Designing a nanobody against a STAS/SEC14 domain-containing protein

This site mixes oily and aromatic side chains with charged ones, so a binder has to cover nonpolar surface without leaving a charge buried and unpaired. The target is a STAS/SEC14 domain-containing protein from a BD1-7 clade bacterium. Every structure and binding outcome here comes from computation, not measurement.

Target sequence: MLVKIDLGIADNLAYSWSGRISEDDMLRVLTDIRNATADDRKISFYQEIHSFDGIELDALVEKIRLLFDISIRHFKTIVLVTDKKWMHKLALIEDRLFQNVSIQCFSSDKKADAHAFIKAQ

Starting nanobody, numbered sequentially rather than by an antibody scheme: QVQLQESGGGLVQPGGSLRLSCTASESILSLSIMGWYRQISGKERELVARIFIADSGTDYSDSVKGRFTITRDNTKNTVYLQMNSLKRGDTAVYYCNAVRSILLFLDEIWGQGTQVTVSS

Folding the sequences together gives this model.
Amino acid sequence: MLVKIDLGIADNLAYSWSGRISEDDMLRVLTDIRNATADDRKISFYQEIHSFDGIELDALVEKIRLLFDISIRHFKTIVLVTDKKWMHKLALIEDRLFQNVSIQCFSSDKKADAHAFIKAQ
Amino acid sequence: QVQLQESGGGLVQPGGSLRLSCTASESILSLSIMGWYRQISGKERELVARIFIADSGTDYSDSVKGRFTITRDNTKNTVYLQMNSLKRGDTAVYYCNAVRSILLFLDEIWGQGTQVTVSS
Repeated sequence: MLVKIDLGIADNLAYSWSGRISEDDMLRVLTDIRNATADDRKISFYQEIHSFDGIELDALVEKIRLLFDISIRHFKTIVLVTDKKWMHKLALIEDRLFQNVSIQCFSSDKKADAHAFIKAQ
Repeated sequence: QVQLQESGGGLVQPGGSLRLSCTASESILSLSIMGWYRQISGKERELVARIFIADSGTDYSDSVKGRFTITRDNTKNTVYLQMNSLKRGDTAVYYCNAVRSILLFLDEIWGQGTQVTVSS
């Protein structure tokens, strides 16, 4: 289940994910990103993951990411809020891999810190 | 789409060993995490082991530490689970799992599962 969040920040997209993530959910997010990054504008991106039951394997997400010109140049900041330790490690790995994008993960009890971090960017 | 094919399950006596294999339909270097979960009858699916592709870091559940080892062979696009000193409590369906992540956009892939039965 996907819920869009308004953090009150310019050039920002924010979402809350729970349970299984559908193809339609992913298409909505990718469409929002394309629209928000038109003309090579940069955005900040915020996600909360409350529970994660996987993503549908027949989703078009992989093909759309490859076919869309959605790349690291369109993001200045990516924030993830989750209690899954493996996602925290993945964020650290990707922050090192993708230069010029600030990628940071926060535990759910640090949600206010996550909001403050993304606002300061 | 990436597909995962498991093999190596079967029947083994307590104290015995098995090696599970999981072969991806694409290069595993394009994946972020590969691993194994298991479902013991009547229980929820639980982590057994995972390997982070970028740095070869591993995680194991406490119940298998010291007995199970996850490894990979990039040239065969395969991840292995070596299971030693098997106990009756290790009886489960074992599932291969992979995560692909680009900028924390996550894609998760599951295999069909392979039965491991530890019985005398």

At the start, the binder's CDR3 sets L103, L104, F105 and L106 against hydrophobic target residues and hydrogen-bonds to the target's E94. CDR2 meets the target's W86 and K89. All replacements are in the binder.

Round 1 changes I to Y at position 33 and D to S at position 107, and the design ranks far lower than the start. Y33 still rests on the target's W86, while S107 loses a marginal contact with the target's I55. The binder's F105 leaves the target's F75, but these small changes hardly explain the drop.

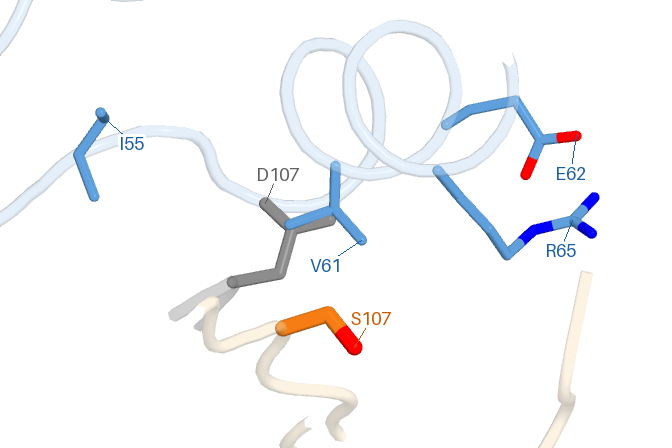
D to S at position 107 near the target's I55, V61 and R65, with the old side chain gray, the new one orange and target residues blue. Dashes in these pictures mark polar contacts in a single prediction; only those that persist from model to model count as bonds in the text.

Round 2 tries L to V at position 106 and E to Y at position 108, and ranks about level with the start, which is kept. The shorter valine holds the target's F52 but loses W86 and M87. Y108 picks up the target's W86, perhaps compensating.

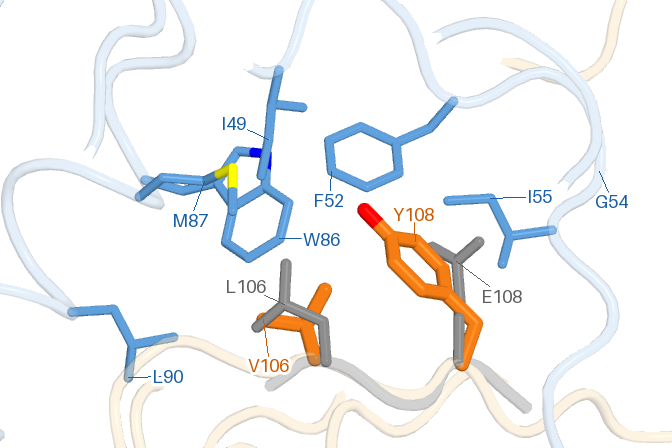
L to V at position 106 and E to Y at position 108, with the target's F52, W86 and M87.

With S to N at position 101 and I to W at position 102, round 3 is expected to be a much weaker binder. N101 keeps the hydrogen bond to the target's E94, and W102 reaches the target's L57 and R65. However, the binder shifts, breaking the L103 backbone bond to E94 and the D55 salt bridge to the target's K89. The added bulk may not fit the original position.

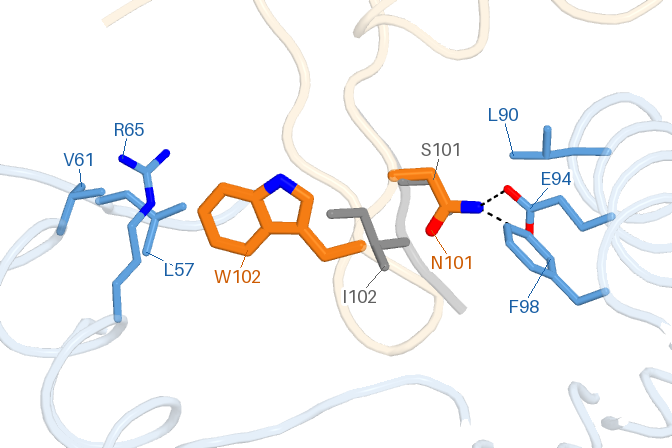
S to N at position 101 and I to W at position 102, with the target's L57, R65 and E94.

Round 4, A to W at position 54 and S to F at position 101, ranks far lower. No reliable binding arrangement emerges. Phenylalanine cannot supply serine's hydrogen bond to the target's E94, and either new ring could cause crowding.

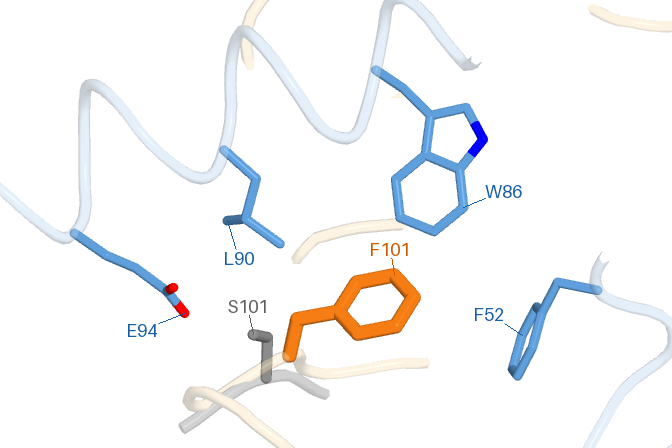
S to F at position 101, with the target's W86, L90 and E94.

Round 5 pairs F to I at position 52 with A to R at position 54 and ranks lower. The binder's F52 lay against the target's W86, K89 and I93, whereas isoleucine retains only K89. R54 takes over the I93 contact, but the binder's V99 also leaves W86, suggesting that covering this tryptophan matters.

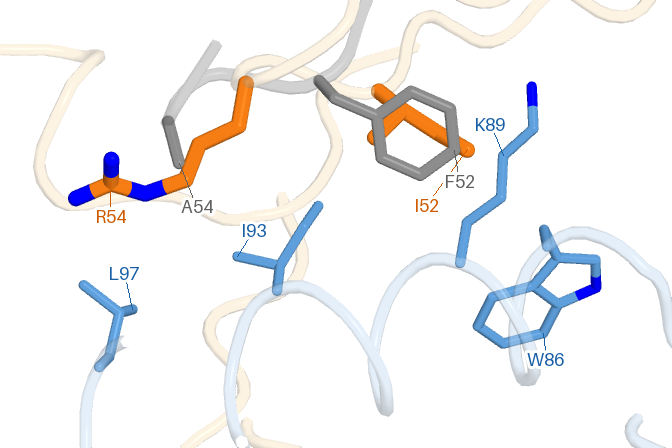
F to I at position 52 and A to R at position 54, with the target's W86, K89 and I93.

In round 6, L to V at position 104 and F to Y at position 105 give what is expected to be a much weaker binder. L104 nestled among the target's L80, L90, A91 and I103, while valine only grazes its neighbours and lacks the backbone bond to E94. Y105 keeps the target's F45 and gains M26 but loses I33 and F75, and its hydroxyl may suit these oily surroundings poorly.

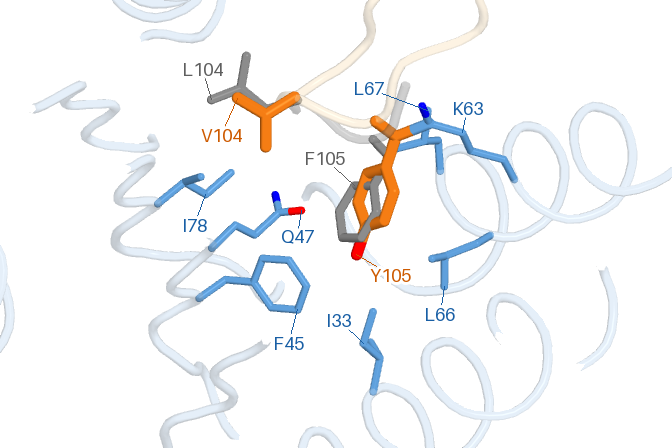
L to V at position 104 and F to Y at position 105, with the target's I33, F45 and I78.

Round 7 makes three replacements, L to H at position 103, L to R at position 104 and I to F at position 109, and ranks far lower. The binder cannot be placed with confidence. Both leucines sat among hydrophobic target residues, where polar or charged groups would probably be costly to bury. The binder's I109 had no consistent contact.

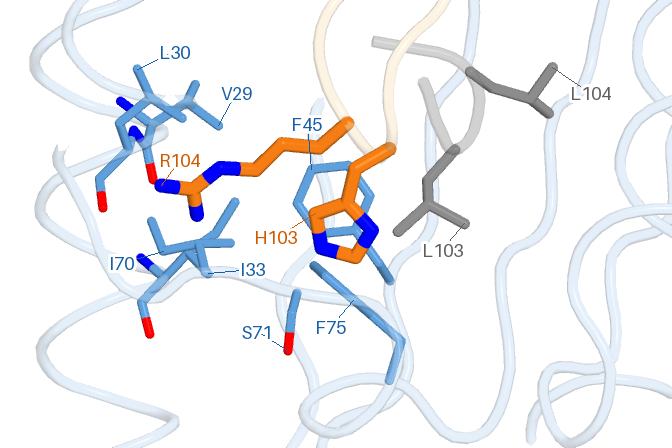
L to H at position 103 and L to R at position 104, laid onto the earlier pose, with the target's I33, F45 and F75.

Round 8, I to W at position 33 and L to K at position 106, also ranks far lower, with no dependable model of the complex. Lysine would bring a charge to where leucine touched the target's F52, W86 and M87, and tryptophan may be too large beside W86.

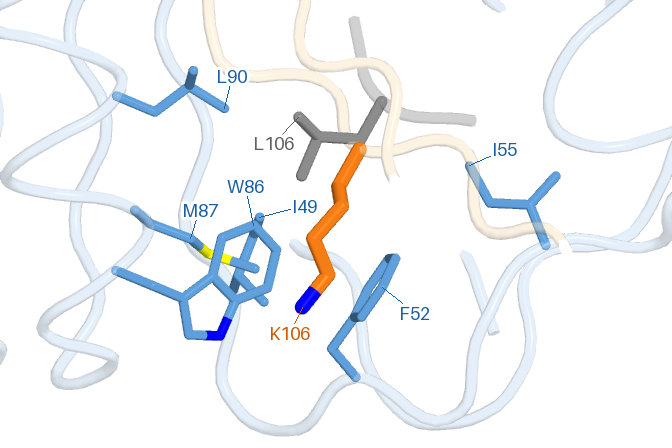
L to K at position 106, laid onto the earlier pose, with the target's F52, W86 and M87.

Round 9 changes G to D at position 57 and L to F at position 106, and is expected to be a stronger binder. Glycine only brushed the target's K89, but aspartate forms a salt bridge with it. F106 keeps the target's W86 and M87 and trades F52 for I49, L80 and L90, apparently filling the space better. Either replacement could be responsible, and both enter the best design so far.

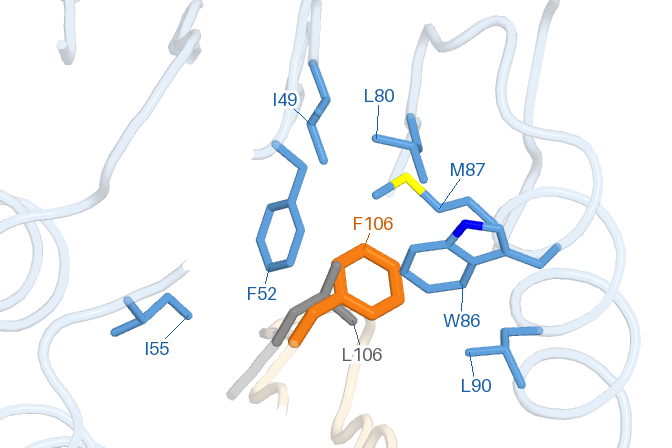
L to F at position 106, with the target's I49, L80, W86, M87 and L90.

Round 10 adds F to Y at position 52, S to D at position 56 and F to W at position 105, and ranks higher again. W105 keeps phenylalanine's contacts with the target's I33, F45 and L67, extends to M26, V29 and F75, and hydrogen-bonds to S71. That makes it the likeliest contributor, though it is not tested alone. Y52 stays on the target's W86 and K89, and position 56 still has no lasting contact. The binder's D59 gains a salt bridge to the target's K85. All three replacements carry forward.

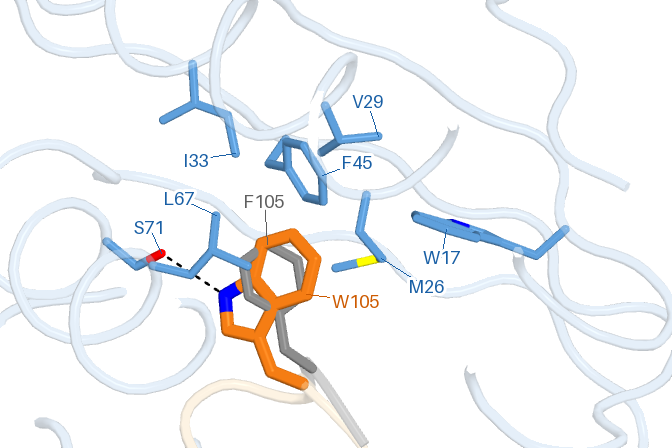
F to W at position 105, with the target's M26, V29, I33, F45, L67 and S71.

With D to L at position 107 and E to S at position 108, round 11 ranks higher and becomes the best design so far. Position 107 touches the target only lightly, before and after. S108 trades contact with the target's F52 for G54 and forms a backbone-to-backbone hydrogen bond with I55. Shedding two negative charges near the target's D53 and E56 may also help.

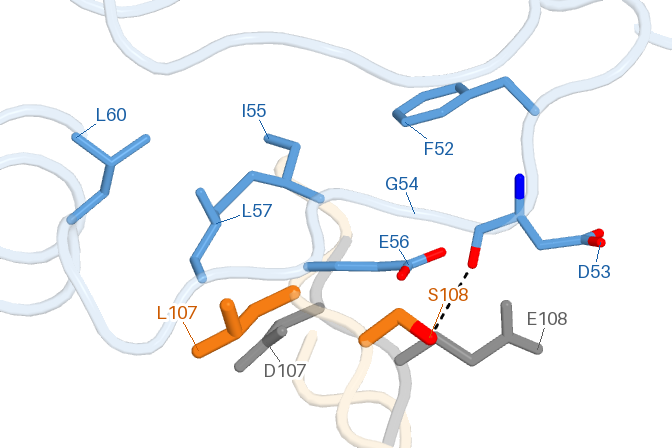
D to L at position 107 and E to S at position 108, with the target's D53, G54, I55 and E56.

Round 12 combines D to T at position 57, L to T at position 103 and F to M at position 106, and is expected to be a much weaker binder than round 11. T57 offers the target's K89 a hydrogen bond instead of a salt bridge. T103 keeps the target's I78 but loses S71, I72, F98 and the backbone bond to E94. M106 no longer reaches the target's I49 or L80. Any of these losses could contribute.

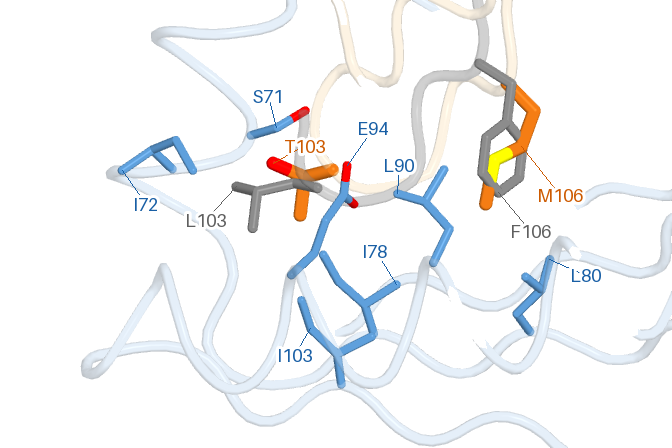
L to T at position 103 and F to M at position 106, with the target's I72, I78, L80 and E94.

Round 13, D to V at position 59 and W to Y at position 105, ranks far lower. Valine cannot pair with the target's K85. Y105 merely grazes the target's F68, giving up tryptophan's broad packing and its hydrogen bond to S71. As in round 6, tyrosine appears a poor fit, though a second replacement again clouds the comparison.

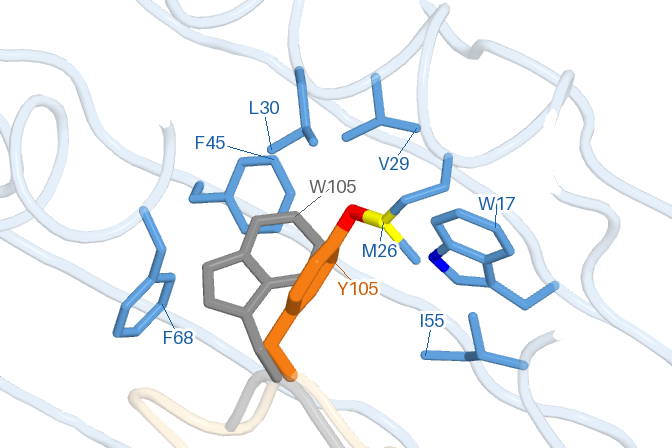
W to Y at position 105, with the target's W17, V29, F45 and F68.

Changing Y to S at position 52 and S to K at position 108 makes round 14 rank far lower. Serine loses the ring's contacts with the target's W86 and K89. K108 keeps the backbone bond to the target's I55 and adds contact with D53 and E56, so position 52 is the likelier cause.

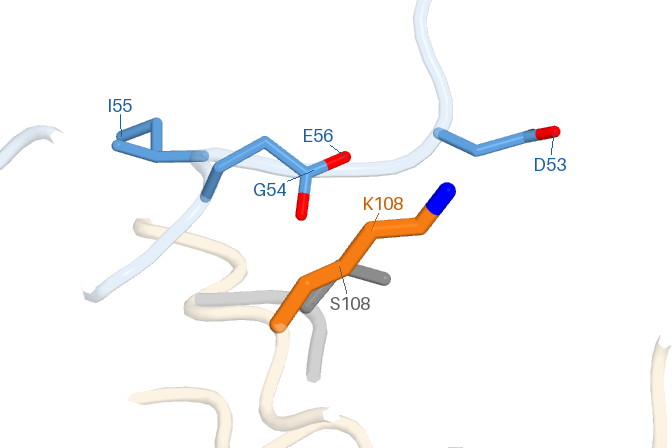
S to K at position 108, with the target's D53, G54, I55 and E56.

Round 15 tries Y to M at position 52 and I to L at position 102, and ranks lower. Methionine touches the target's K89 and L90 but misses W86, as isoleucine and serine did. L102 holds the target's F68 but not F98, and the binder's D59 loses its salt bridge to K85.

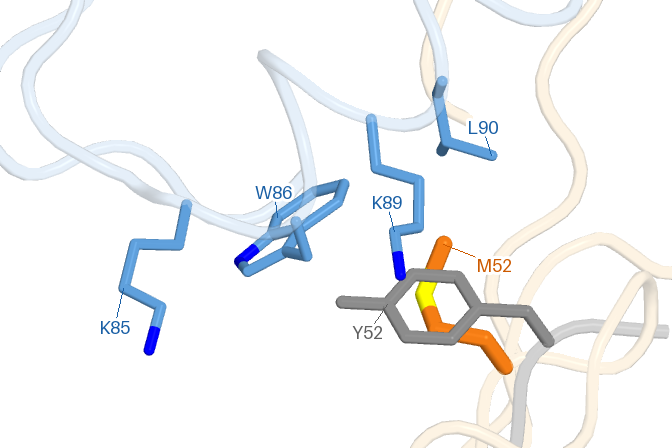
Y to M at position 52, with the target's K85, W86, K89 and L90.

The best design overall comes from round 11 and carries the replacements of rounds 9, 10 and 11. Its interface is modelled with confidence, and it is expected to be a much stronger binder than the start.

Final sequence: QVQLQESGGGLVQPGGSLRLSCTASESILSLSIMGWYRQISGKERELVARIYIADDDTDYSDSVKGRFTITRDNTKNTVYLQMNSLKRGDTAVYYCNAVRSILLWFLSIWGQGTQVTVSS

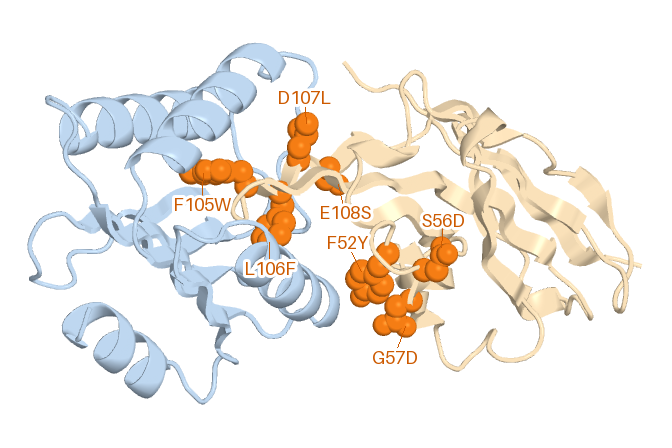
The whole final complex, with the target pale blue, the binder pale orange and side chains that differ from the start as orange spheres.

The predictions favor a hydrophobic CDR3 core, with leucines at binder positions 103 and 104, tryptophan at 105 and phenylalanine at 106. Backbone hydrogen bonds to the target's E94 and I55 anchor this loop, along with the binder's S101 bond to E94. In CDR2, they favor an aromatic ring at 52 against the target's W86, and aspartates at 55, 57 and 59 facing the target's K89 and K85. Uncharged residues at binder positions 107 and 108 also fare well.

The predictions argue against polar or charged side chains at binder positions 103, 104 and 106, tyrosine at 105, a nonaromatic residue at 52, and large rings at 33, 101 or 102. Because replacements always come in groups, each of these preferences is an inference.